Target: beta-glucosidase from Flavobacteriaceae.

Target sequence: MSYTDYQYSNLKIKSKIDINDERFSVSLKVKNIGDMDGTEIVQLYMSPIDKASTQKPIQLKGFERVELKTGEEKILTFNVSPEQFVQYKNNKWIVESGKYQLKIGASSTDIRLEGVIELKGKDVILENGRDVFFTMNKTK

Starting minibinder sequence: HRRRRYRVIVKRRPVDGGIVLQTVYFTDDKGKFPIVEFFVPASYSRDDIEELVKIVLGADEVDIDFRN

All structures and binding effects described here were predicted computationally, and none was measured experimentally.

## Variant 1

The binder bearing Ile55Ala/Val56Asp was predicted to fall far short of the starting design, the initial baseline. In the binder's helix, Ile55 had packed against target Ile41, Gln43 and Phe63, and Val56 against target Leu60. The variant could not be placed reliably. Shrinking one nonpolar side chain and charging its neighbor probably undermined this largely hydrophobic contact.

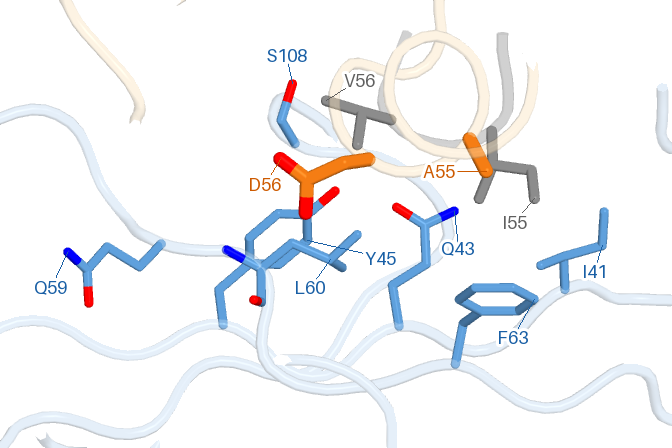
Ile55Ala/Val56Asp is overlaid on the earlier design's pose near target Ile41, Gln43, Leu60 and Phe63, with old side chains gray, new ones orange and target residues blue. Dashes in these pictures mark polar contacts in a single prediction; only those that persist from model to model count as bonds in the text.

## Variant 2

The Asp16Pro/Phe39Leu variant was expected to bind far more tightly than the baseline. Binder loop residue Asp16 had only grazed target Asn128, whereas proline rested against target Tyr88 and formed a backbone hydrogen bond to Trp93. On the binder's third strand, Leu39 kept target Trp93 and Phe133 but lost Gln59. Proline may have stiffened the loop against the aromatic surface, although its contribution was not isolated. Both replacements were carried forward.

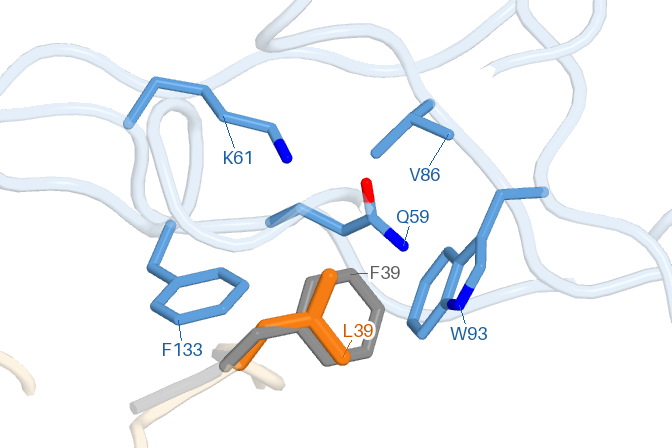
Phe39Leu is shown with target Gln59, Trp93 and Phe133.

## Variant 3

Following Glu37His/Val40Phe, the complex showed severely impaired predicted binding. On the binder's third strand, Glu37 had paired its backbone with target Ile58 and Leu60 and hydrogen-bonded to Gln59, while Val40 lay against target Phe134. No dependable arrangement emerged, so a poor fit of either new ring remained conjecture.

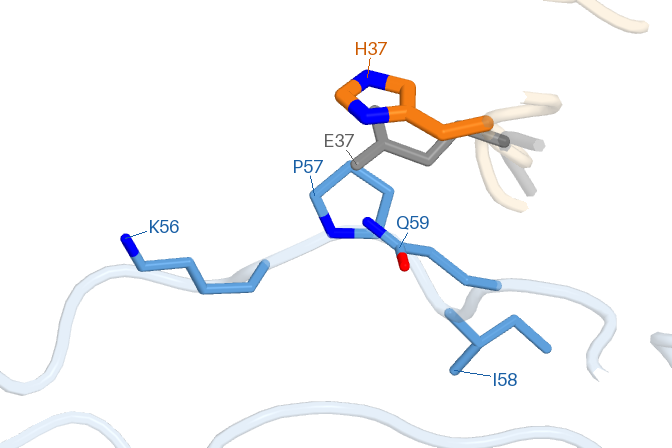
Glu37His is shown with target Pro57, Ile58 and Gln59.

## Variant 4

The binder bearing Glu37Met/Gly58Glu greatly underperformed the baseline in the predictions. Its Met37 preserved the backbone pairing but lost the hydrogen bond to target Gln59. Its loop residue Glu58 reached target Met1 but lay near target Glu40 and Asp110, where repulsion was likely. The binder also shifted, losing the contacts of its Pro16 and Ile19 with target Trp93.

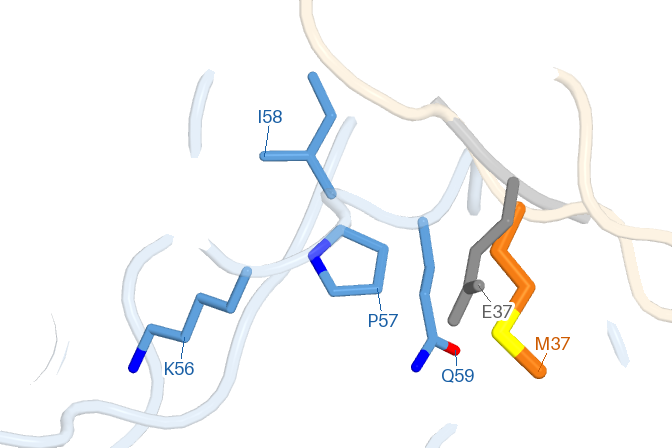
Glu37Met appears beside target Pro57, Ile58 and Gln59.

## Variant 5

The Leu39Val/Gly58Leu variant was expected to bind much more weakly than the baseline. Binder Leu39 had contacted target Trp93 and Phe133, while binder Gly58 had scarcely reached target Ser107. The variant's placement was uncertain. Valine may have been too short for the aromatic patch, or the loop may have needed glycine's flexibility.

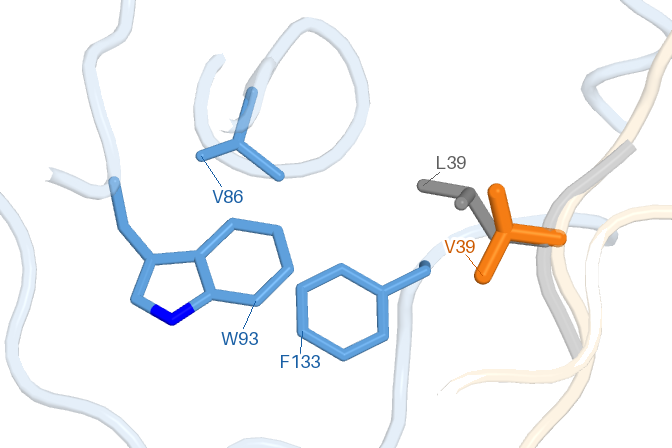
Leu39Val is shown with target Val86, Trp93 and Phe133.

## Variant 6

Following Leu39Tyr/Val40Thr, predicted binding improved over the baseline. Binder Tyr39 retained target Trp93 and Phe133, added Val132 and hydrogen-bonded to Gln87, and binder Ile19 also reached Val132. Binder Thr40 largely gave up valine's packing against target Phe134, and binder Pro16 lost its hydrogen bond to target Trp93. Broader coverage by the aromatic ring plausibly outweighed these losses, though neither replacement was tested alone. Both entered the baseline.

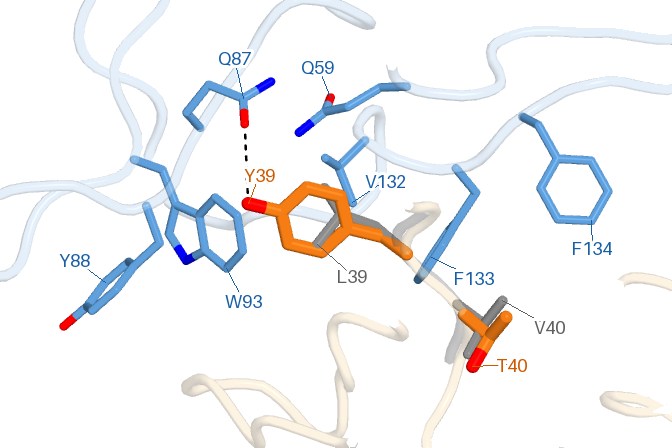
Leu39Tyr/Val40Thr appears with target Gln87, Trp93, Val132, Phe133 and Phe134.

## Variant 7

The binder bearing Glu51Gln/Leu57Glu was computed to perform far below the baseline. In its helix, neutral Gln51 lost the salt bridge to target Arg65 and found no lasting partner. Its Glu57 gained a hydrogen bond to target Ser108, but its Val36 lost contact with that serine. The new bond apparently could not offset the missing charge pair and losses elsewhere.

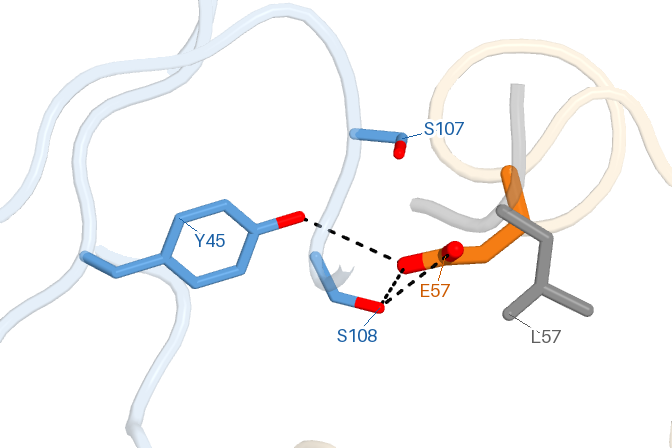
Leu57Glu is shown with target Tyr45, Ser107 and Ser108.

## Variant 8

The Tyr39Gln/Leu52Glu variant was expected to bind far more weakly than the baseline. It removed the binder's ring beside target Trp93, Val132 and Phe133, and put a charge where the helix's Leu52 had met target Phe63 and Phe134. No reliable complex was obtained, consistent with these nonpolar patches disfavoring polar partners.

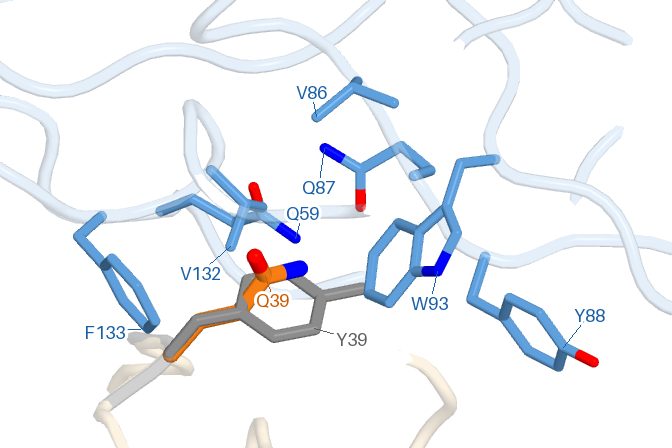
Tyr39Gln is overlaid on the earlier design's pose near target Gln87, Trp93, Val132 and Phe133.

## Variant 9

Following Val36Thr/Glu37Met, modelled binding was greatly impaired. Binder Val36 had packed against target Tyr45, Ile58 and Ser108; threonine kept only Ile58, adding a hydrogen bond to its backbone. Binder Met37 again preserved strand pairing without the hydrogen bond to target Gln59. Both methionine variants fared poorly, suggesting that this bond mattered, although each carried a second replacement.

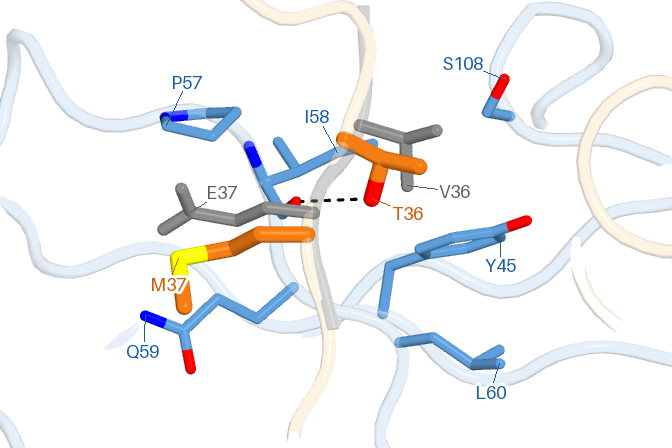
Val36Thr/Glu37Met appears with target Tyr45, Ile58, Gln59 and Ser108.

## Variant 10

The binder bearing Ile35Leu/Tyr44Val was predicted to underperform the baseline. Its strand position 35 remained peripheral, losing faint contacts with target Ser108 and Thr109, and its loop position 44 no longer brushed target Phe134. Binder Ile19 also lost target Val132. These small changes did not clearly explain the decline.

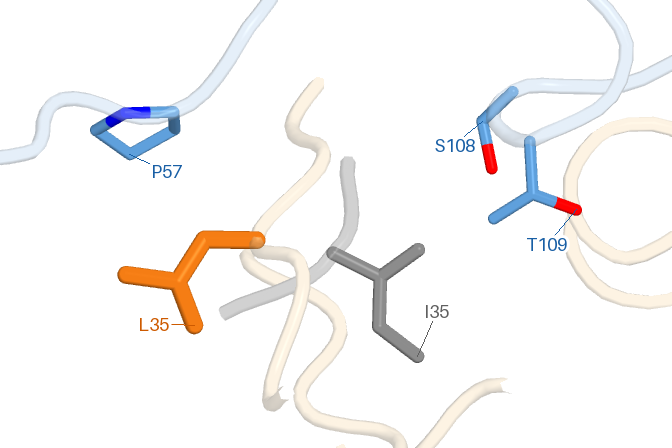
Ile35Leu is shown with target Pro57, Ser108 and Thr109.

## Variant 11

The Leu52Phe/Ile55Thr variant was expected to bind much more weakly than the baseline. Despite its size, binder Phe52 only skimmed target Phe63 and lost Phe134. Binder Thr55 kept its contacts with target Gln43 but lost Ile41 and Phe63. The helix therefore appeared to need side chains that were both nonpolar and suitably shaped.

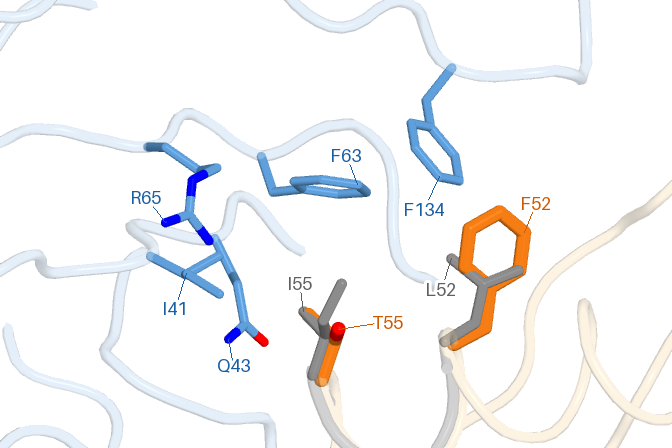
Leu52Phe/Ile55Thr appears with target Ile41, Gln43, Phe63 and Phe134.

## Variant 12

Following Ile19Pro/Pro34Leu, the complex showed impaired predicted binding. On the binder's second strand, Pro19 kept target Trp93, Gly129 and Phe133 but lost Val132, and binder Tyr39 lost its hydrogen bond to target Gln87. Binder loop position 34 moved from target Pro57 to Thr109. Proline, which lacks a backbone amide hydrogen, may have distorted the strand.

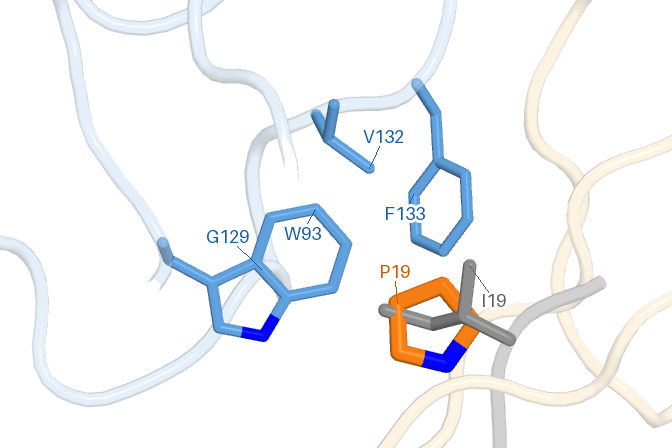
Ile19Pro is shown with target Trp93, Gly129, Val132 and Phe133.

## Variant 13

The binder bearing Val15Leu/Pro34Thr was predicted to perform much like the baseline and was not adopted. On its first strand, Leu15 met target Tyr88 and Trp93 as valine had. Its Thr34 exchanged target Pro57 for Thr109, while its Ile35 took over Pro57, perhaps compensating. Binder Ile19 lost target Val132 here too, suggesting that this contact was dispensable.

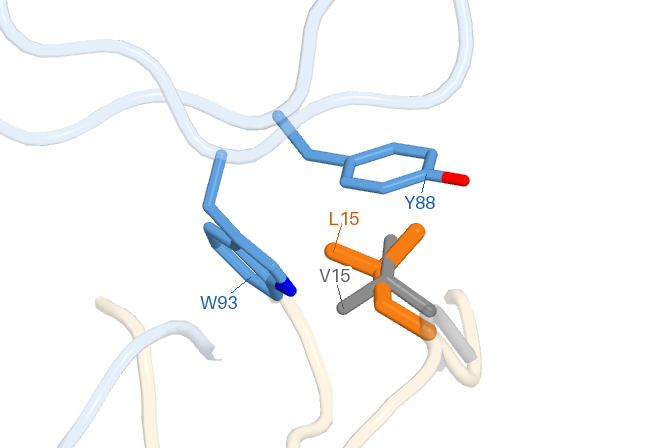
Val15Leu appears beside target Tyr88 and Trp93.

## Variant 14

The Val36Tyr/Glu37Trp variant was expected to bind far less tightly than the baseline. The original binder residues had lain along target Pro57 through Leu60, where the two backbones paired. Two bulky rings may have crowded this junction, but the variant's position was too uncertain to tell.

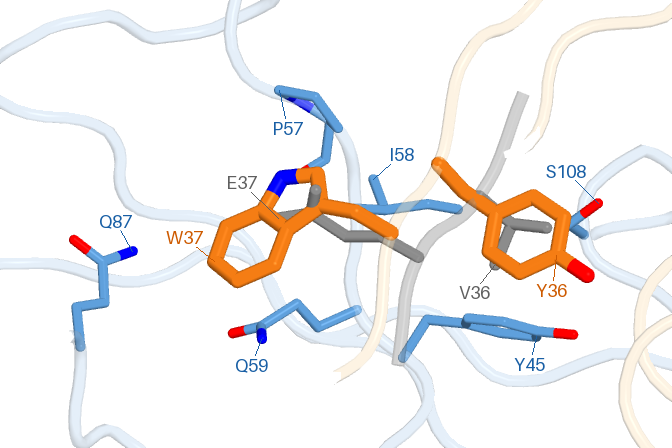
Val36Tyr/Glu37Trp is shown with target Tyr45, Pro57, Ile58 and Gln59.

## Variant 15

Following Ile19Pro/Ile55Leu, computed binding fell below the baseline. Binder Leu55 reproduced isoleucine's contacts with target Ile41, Gln43 and Phe63. Binder Pro19 lost target Gly129 and Val132, and binder Tyr39 again lost its bond to target Gln87. The resemblance to variant 12 pointed toward proline, without excluding a cost from leucine.

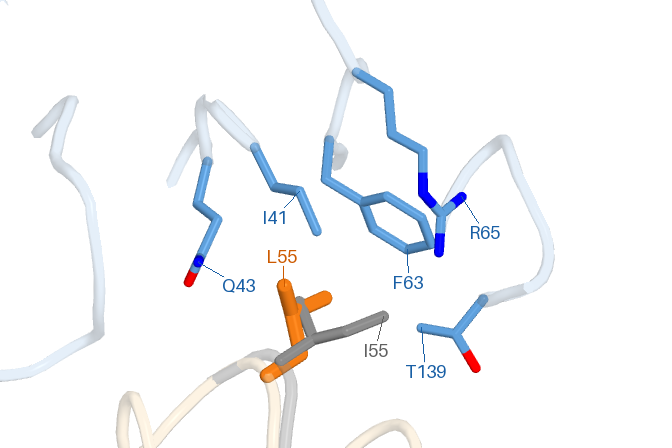
Ile55Leu appears with target Ile41, Gln43 and Phe63.

## Variant 16

The binder bearing Pro34Gln/Tyr39Phe roughly matched the baseline in the predictions and was not adopted. Its Gln34 shifted to target Thr109, with its Ile35 again covering target Pro57. Its Phe39 retained target Val132 and Phe133 but lost Trp93 and the Gln87 hydrogen bond. The tyrosine hydroxyl thus seemed nonessential, unless the new contacts masked its loss.

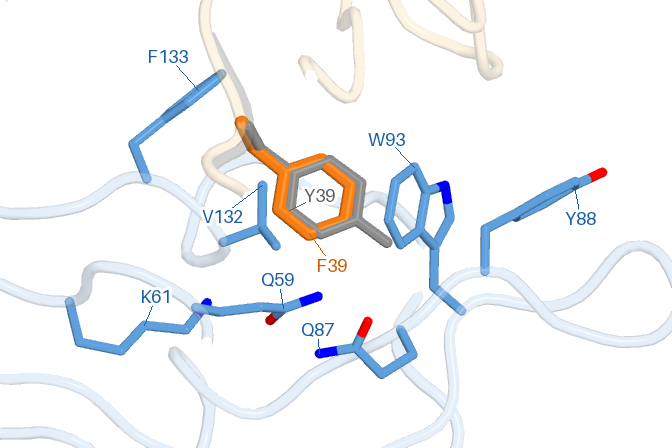
Tyr39Phe is shown with target Gln87, Trp93, Val132 and Phe133.

## Final design and target preferences

Variant 6 was the best overall. It differed from the start by Asp16Pro/Phe39Tyr/Val40Thr and was predicted to bind far better, with a confidently modelled interface.

Final sequence: HRRRRYRVIVKRRPVPGGIVLQTVYFTDDKGKFPIVEFYTPASYSRDDIEELVKIVLGADEVDIDFRN

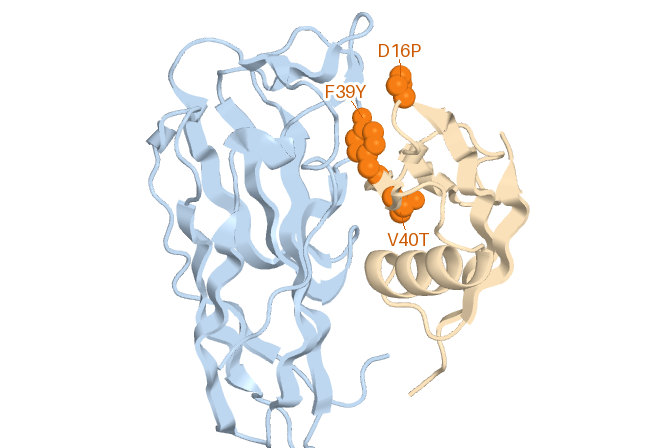
The final complex is shown with the target pale blue, the binder pale orange and the side chains changed from the start as orange spheres.

The predictions favored a binder whose third strand paired with target Ile58 and Leu60, with compact, nonpolar Val36 and with Glu37 hydrogen-bonding to target Gln59. In the binder's helix, they favored aliphatic Leu52, Ile55 and Val56 against target Ile41, Leu60, Phe63 and Phe134, and acidic Glu51 opposite target Arg65. The target patch of Tyr88, Trp93, Val132 and Phe133 was best covered by binder Pro16, Ile19, an aliphatic residue at 15 and an aromatic ring at 39. Binder position 34 tolerated threonine or glutamine.

The predictions disfavored binders with polar or charged residues at the helix's nonpolar contacts, bulky rings at 36, 37 or 52, methionine at 37, proline at 19, or a replaced Gly58, including an acid near target Glu40 and Asp110. Because replacements always came in pairs, these preferences for individual positions remained inferences.